# Designing a minibinder against Clonostachys proteinase inhibitor I78

Target, proteinase inhibitor I78 (possibly a single domain): MPLVDSQATGDKNVEWQNKLVGKTLHEEETTETTFSKKDLPEKHRIVKPGQMMTRDFRVDRLNVHVNDDNIVTKVNFG

Starting minibinder, 93 residues: SRIAMLEAMINWLKNELEMFSGKEGEPVAVELSEDEELYEIYPVLRKMRRWLREQGKPLVNGIARVSAGELMKHYKSLLKEFEAELRRLRAAQ

A model of the two together, with the target as the first chain:
Amino acid sequence: MPLVDSQATGDKNVEWQNKLVGKTLHEEETTETTFSKKDLPEKHRIVKPGQMMTRDFRVDRLNVHVNDDNIVTKVNFG
Amino acid sequence: SRIAMLEAMINWLKNELEMFSGKEGEPVAVELSEDEELYEIYPVLRKMRRWLREQGKPLVNGIARVSAGELMKHYKSLLKEFEAELRRLRAAQ
Repeated sequence: MPLVDSQATGDKNVEWQNKLVGKTLHEEETTETTFSKKDLPEKHRIVKPGQMMTRDFRVDRLNVHVNDDNIVTKVNFG
Repeated sequence: SRIAMLEAMINWLKNELEMFSGKEGEPVAVELSEDEELYEIYPVLRKMRRWLREQGKPLVNGIARVSAGELMKHYKSLLKEFEAELRRLRAAQ
């Protein structure tokens, strides 16, 4: 059963926002401008513009929203 | 905790509403999870599943079609309910 803690959830969202927003997702390398997909949490999905995604809620899943250039614009858990 | 659960569901609903803003006429595919445990854990999922049944939306391969506007209206109703419950719980602390 997943644990839900408002401060821990809020802290994780800020942490990942700081790591990801503005960076290009890359298959292998994390630099000042890229972030390796291998370093994302195990439970994640990448959301592209116009992509259909499951309308469910999973508190431990990181949603990584990217634009057409594969640059992260927003993150949220759910 | 119940407060933390409500806050997570509320935040999720707000992000979903933001995603559909300006797209109310667009079709949306809603896929119901096969993991029955999720419906026991998360009220938002139980209520979404019940809502789809009450709307009479057919499931084709586990997927129901609704308009974004219909879904947003339901999300707003859930948000009001969860925010009211959160206020009650905080007032009781």

The target site includes the stretch from Gly50 to Val59, nearby Arg45, and residues near both termini, mixing hydrophobic and charged side chains. Nothing here has been tested at the bench: structures and outcomes are all computed. Each mutant is compared with its parent, the best design so far.

## L45N

Binder Leu45 sits in helix 3 and has no assignable contacts, because the starting design cannot be placed reliably on the target. With asparagine there, the modelled interface improves greatly. Asn45 lies against target Asp56 and Phe57 and hydrogen-bonds to the Phe57 backbone. Its amide probably provides an anchor that leucine's hydrocarbon cannot. This mutant becomes the parent.

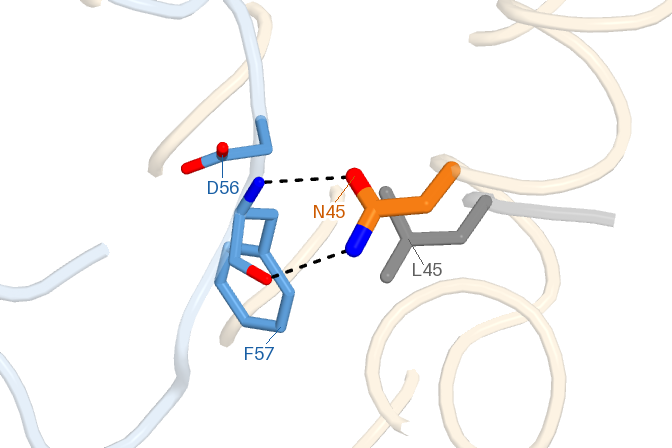
L45N beside target Asp56 and Phe57, with the old side chain gray, the new one orange and target residues blue. Only one of the repeated predictions is pictured each time, with dashes for its possible hydrogen bonds; a bond that most other predictions lack is treated as absent in the text.

## N15L+F20W+I63L

In binder helix 1, Asn15 hydrogen-bonds to target Lys74 and contacts Asn76, while Phe20 rests on target Arg55. Ile63, in strand 2, meets target Met52. The combination is predicted to be harmful. Leu15 still reaches target Asn76 but cannot form the hydrogen bond, Trp20 only grazes target Arg55, and Leu63 loses contact. Binder Glu16 also loses its salt bridge to that arginine. Any of these losses could contribute.

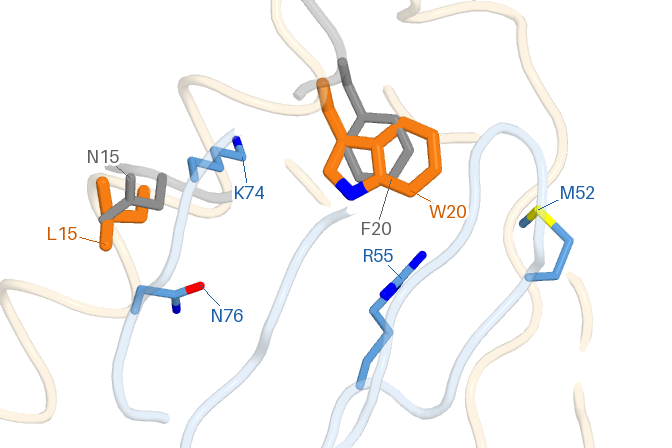
N15L and F20W with target Met52, Arg55, Lys74 and Asn76.

## L32M+L38Q+N45S

Binder loop residue Leu32 brushes target Thr54, Leu38 in helix 2 lies against target Asp56 and Arg58, and Asn45 holds the target's Phe57 backbone. The modelled interface deteriorates. Gln38 hydrogen-bonds to that backbone and to target Arg58, but Ser45 keeps only marginal contact and Met32 none. The salt bridge from binder Asp35 to target Arg58 also goes. Serine may be too short to replace asparagine.

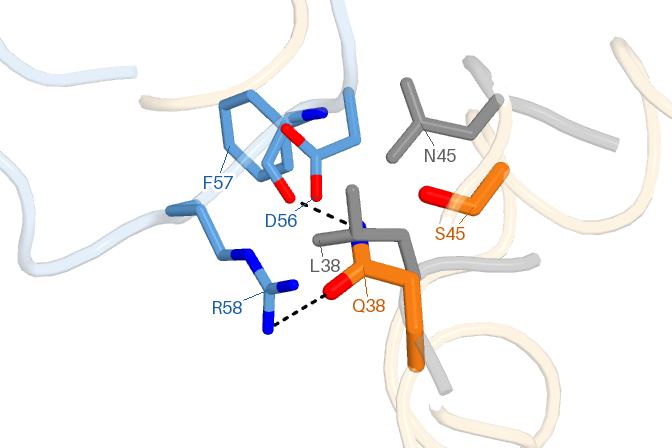
L38Q and N45S with target Asp56, Phe57 and Arg58.

## S1M+A4N+I41L

Binder Ser1 shares a backbone hydrogen bond with target Val4, Ala4 in helix 1 nestles against target Val4, Asp5 and Ser6, and Ile41 in helix 2 grazes target Met1. These substitutions are predicted to be neutral and are not kept. Most of those contacts fade, while binder Met5 gains one with target Phe57. Either this gain compensates or the terminal contacts matter little.

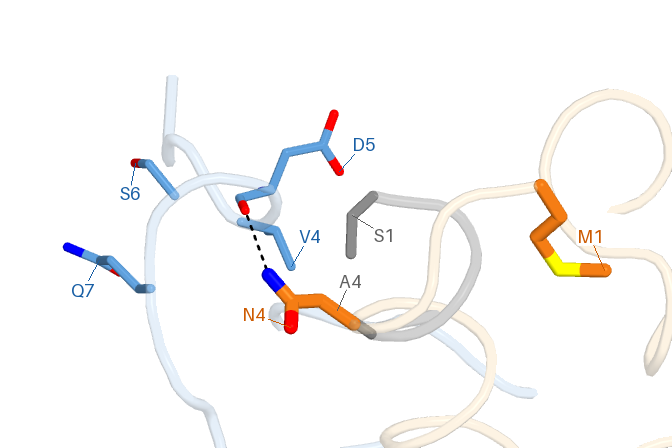
A4N and S1M with target Val4, Asp5, Ser6 and Gln7.

## A8S

Ala8, in binder helix 1, touches target Phe57. Serine leaves the modelled interface essentially unchanged, and the parent stays. Ser8 makes the same contact, suggesting that either small side chain fits beside the ring.

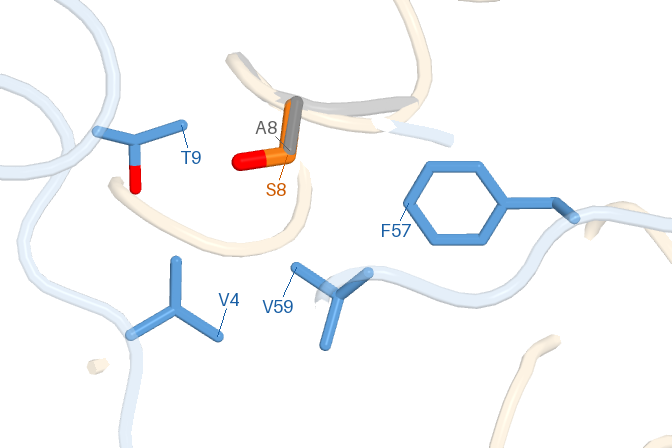
A8S with target Val4, Thr9, Phe57 and Val59.

## E16W+L32H+I63L

Glu16, in binder helix 1, forms a salt bridge with target Arg55; Leu32 skims target Thr54, and Ile63 contacts target Met52. This mutant is predicted to be strongly deleterious. It has no dependable placement on the target. Trading a paired carboxylate for a bulky indole is a plausible cause, although the other substitutions may share the blame.

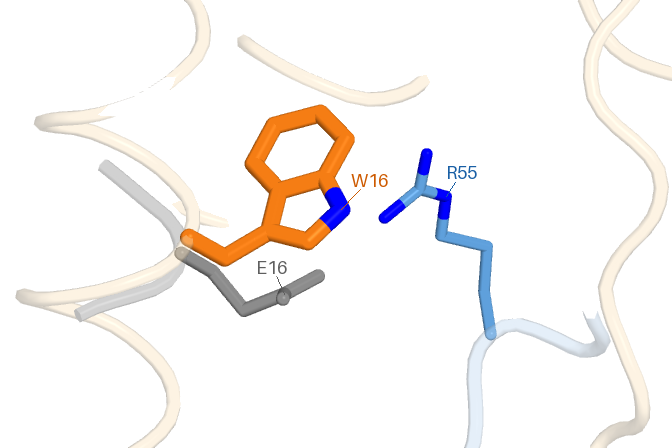
E16W, laid onto the parent's pose, beside target Arg55.

## M19H+F20Y+I41F

Binder Met19, in helix 1, lightly touches target Arg55 and His65, Phe20 leans on the same arginine, and Ile41 just reaches target Met1. Together the substitutions are predicted to be harmful. His19 loses contact, whereas Tyr20 hydrogen-bonds to target Arg55 and Phe41 meets target Met1 and Pro2. These gains apparently fail to offset other losses, including the bonds from binder Asn15 and Glu16 to target Lys74 and Arg55.

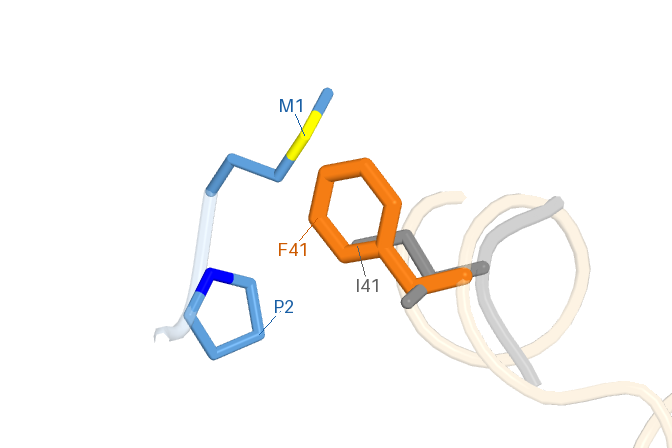
I41F with target Met1 and Pro2.

## S21R+P27I+A29I

Binder Ser21, in a loop, and Pro27, in strand 1, make no lasting target contact; Ala29, in the same strand, touches target Met52. The modelled interface improves, and all three substitutions join L45N in the new parent.

The binder shifts, and Ile29 forms backbone-to-backbone hydrogen bonds with target Met52 and Thr54. Ile27 grazes target Met52, while Arg21 stays out of contact. Binder Glu16 switches from target Arg55 to Arg45 and Thr54, and binder Phe20 moves onto target Met52. Isoleucine favors extended backbones and, unlike proline, has a backbone NH, so a better strand may explain the pairing. No single substitution can be credited from this mutant.

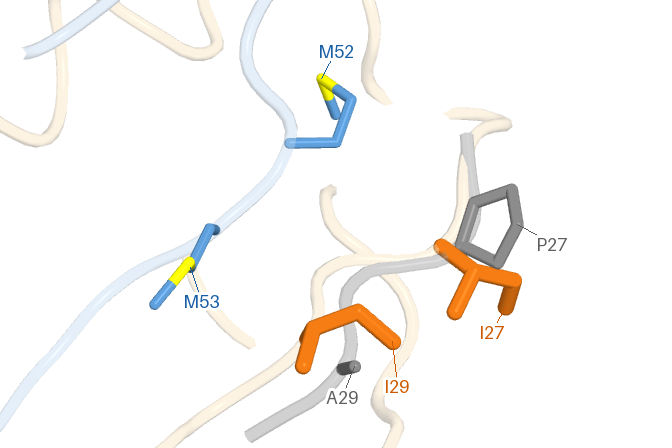
A29I and P27I with target Met52 and Met53, the parent laid onto the mutant's pose.

## M5F+E16F+I27L

Binder Met5, in helix 1, and Ile27 make glancing contacts with target Val4 and Met52, respectively. Glu16 has a salt bridge to target Arg45 and a hydrogen bond to target Thr54. The modelled interface deteriorates sharply. No reliable complex emerges. Phenylalanine can make neither of glutamate's polar interactions, which again casts suspicion on position 16 without isolating it.

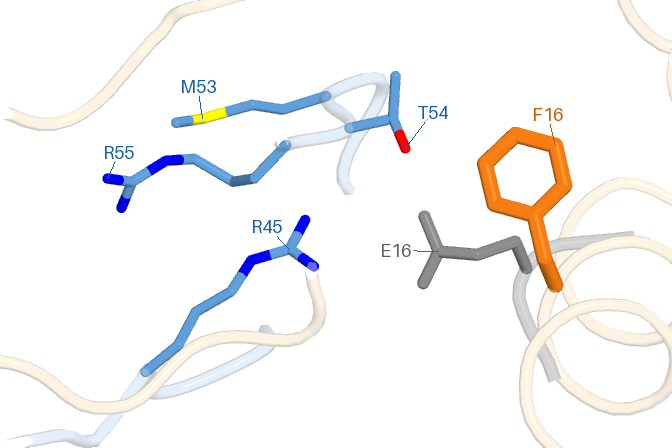
E16F, laid onto the parent's pose, with target Arg45, Met53, Thr54 and Arg55.

## E26L

Glu26, in the loop before binder strand 1, rests against target Met52. Leucine here is predicted to be very harmful. Leu26 makes no stable contact and the binder shifts: Phe20 leaves target Met52, and Glu16 returns to target Arg55. This loop may need a polar residue to keep its shape, even next to a hydrophobic partner.

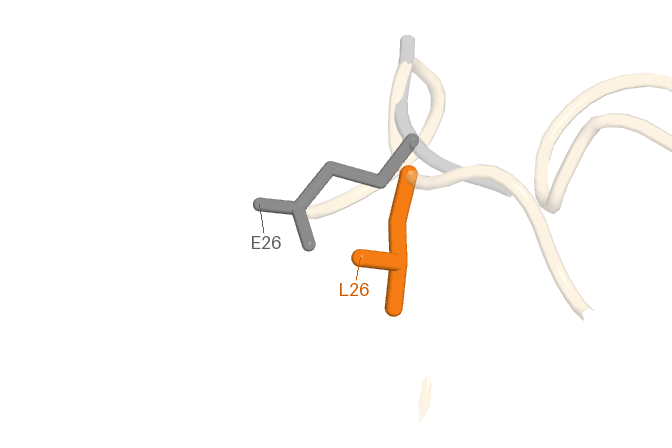
E26L, with the parent laid onto the mutant's pose.

## I27P+I29A+N45L

Binder Ile27 skims target Met52, Ile29 pairs with the backbone of target Met52 and Thr54, and Asn45 engages target Asp56 and Phe57. Reverting all three is predicted to be severely deleterious. The binder can no longer be placed with confidence, consistent with losing both backbone anchors. Only S21R separates this mutant from the start, so that substitution alone does not establish a pose.

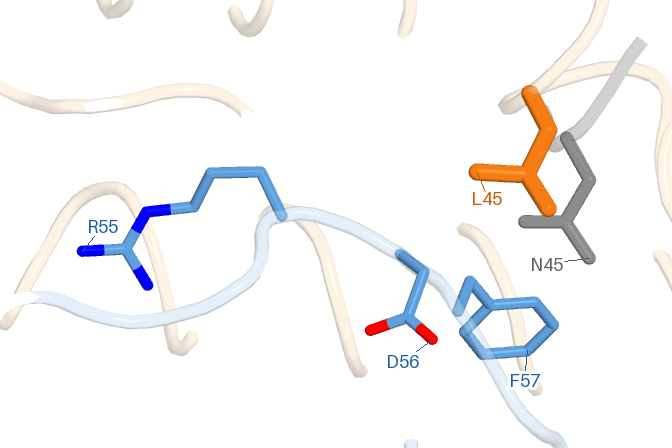
N45L with target Arg55, Asp56 and Phe57.

## I27E

Binder Ile27 has only a faint contact with target Met52. With glutamate in its place, the modelled interface deteriorates greatly. Glu27 finds no steady partner, the pose changes, and binder Glu16 exchanges target Arg45 and Thr54 for Arg55. The lost direct contact seems too slight to explain this; isoleucine more likely supports the strand's conformation.

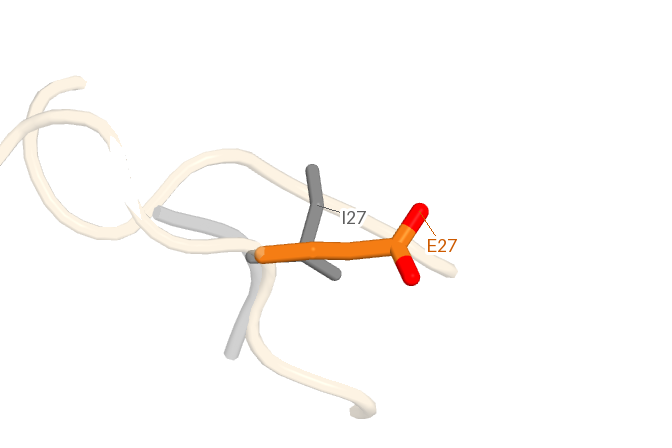
I27E, with the parent superposed on the mutant's pose.

## K23F+I27P+N45M

Binder loop residue Lys23 lies against target Met52, which Ile27 also brushes, and Asn45 bonds to the target's Phe57 backbone. The set is predicted to be highly harmful. Phe23 and Pro27 lose contact. Met45 still meets target Asp56 and Phe57 but lacks the hydrogen bond. Packing alone may be insufficient there, although proline could also be disturbing the strand.

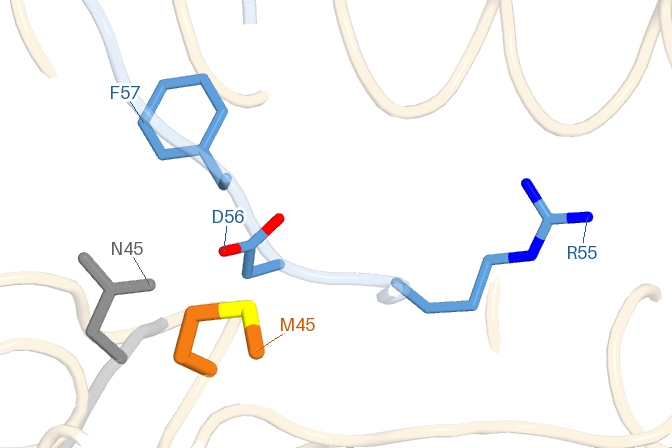
N45M with target Arg55, Asp56 and Phe57.

## W12I+V30T+N45Y

Trp12, in binder helix 1, covers target Phe57 and Gly78; Val30, in strand 1, contacts target Thr54; and Asn45 holds the target backbone at Phe57. The modelled interface deteriorates drastically. With no trustworthy pose, contacts cannot identify the cause. Removing the broad indole and replacing the compact amide with a ring are both candidates.

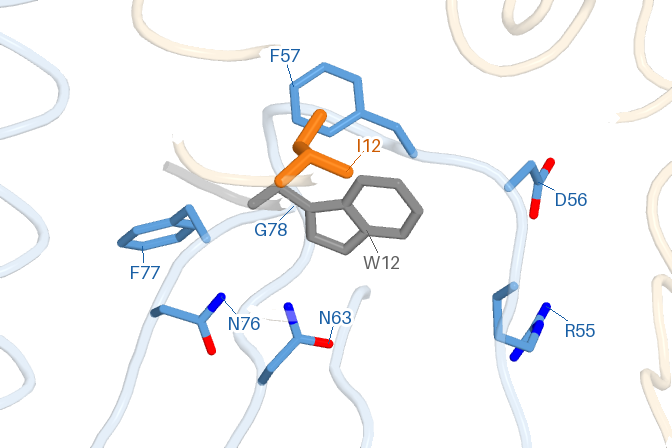
W12I, laid onto the parent's pose, with target residues including Phe57, Phe77 and Gly78.

## M5L+K23H+V30E

Binder Met5 grazes target Val4, while Lys23 and Val30 sit against target Met52 and Thr54, respectively. These substitutions are predicted to be deleterious. In the shifted pose, Leu5 skims target Phe57, His23 loses contact and Glu30 meets target Met53. Binder Glu16 and Phe20 give up contacts with target Arg45 and Met52. Glutamate may suit the strand less well than valine, though its effect is not isolated.

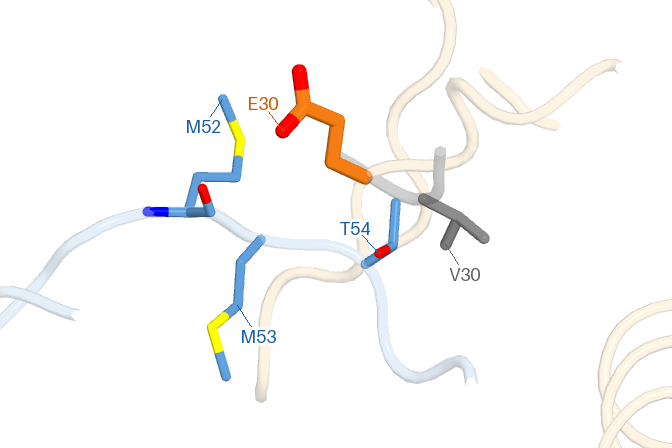
V30E with target Met52, Met53 and Thr54.

## E26S

In the parent, Glu26 contacts target Met52. Serine is predicted to be harmless, with no clear gain, and is not carried forward. Ser26 only just reaches that methionine, and binder Glu16 loses its salt bridge to target Arg45, so neither interaction appears essential. Taken with E26L, this suggests that polarity matters more at position 26 than charge or length.

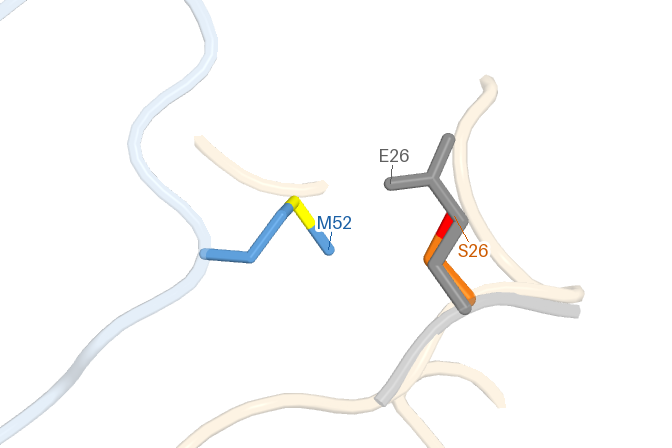
E26S beside target Met52.

## L32R

Binder Leu32, just after strand 1, now lies against target Asp56. Arginine is predicted to be harmful. It forms no salt bridge with that aspartate and merely brushes target Thr54. The binder shifts, returning Glu16 to target Arg55. Leucine's fit probably counts for more here than a complementary charge.

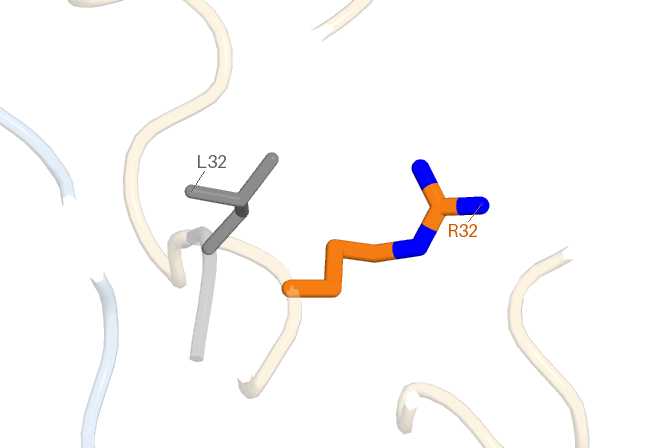
L32R, with the parent laid onto the mutant's pose.

## L32E

The same binder leucine, next to target Asp56, becomes glutamate. The modelled interface deteriorates. Glu32 hardly reaches the aspartate, binder Ser33 loses its backbone hydrogen bond to it, and binder Glu31 no longer rests on target Arg55. Charge repulsion may contribute, but since arginine also fares poorly, loss of leucine's nonpolar packing is the simpler shared explanation.

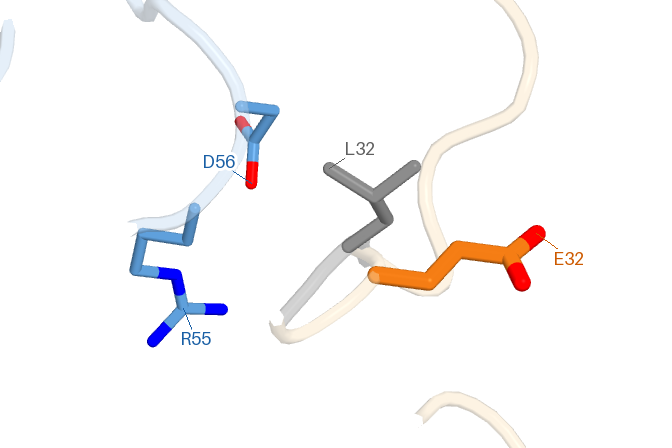
L32E with target Arg55 and Asp56.

## The final design and what the target wants

The best design is S21R+P27I+A29I+L45N: SRIAMLEAMINWLKNELEMFRGKEGEIVIVELSEDEELYEIYPVNRKMRRWLREQGKPLVNGIARVSAGELMKHYKSLLKEFEAELRRLRAAQ

Its complex is predicted with confidence, and its modelled interface is greatly improved over the start.

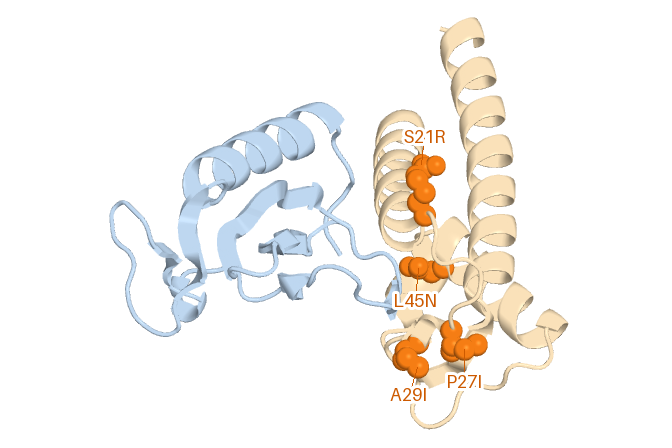
The final complex, with the target pale blue, the binder pale orange and side chains that differ from the start as orange spheres.

The predictions favor a binder that hydrogen-bonds to the target's backbone in two places. Binder Asn45 reaches the backbone of target Phe57, the only gain traced to a single substitution. Binder Ile29 and Glu31 pair with the target backbone along Met52 to Thr54, apparently helped by a strand rich in β-branched residues, notably Ile27.

Around these anchors, binder Met9, Trp12, Tyr42 and Val44 surround target Phe57, and binder Phe20 and Val28 cover target Met52 to Thr54. Binder Leu32 and Leu38 give nonpolar packing against target Asp56. Polar links join binder Asn15 to target Lys74, Glu16 to target Arg45 and Thr54, and Asp35 to target Arg58, though their separate contributions are untested.

The predictions argue against charge at binder position 32, glutamate at 27, and leucine at 26 or 45. Less certainly, because other substitutions accompany them, they disfavor aromatics at 16, proline at 27 and other replacements for Asn45. Serine is tolerated at 8 and 26. A mutant's new contacts are best weighed against what the rest of the modelled interface loses.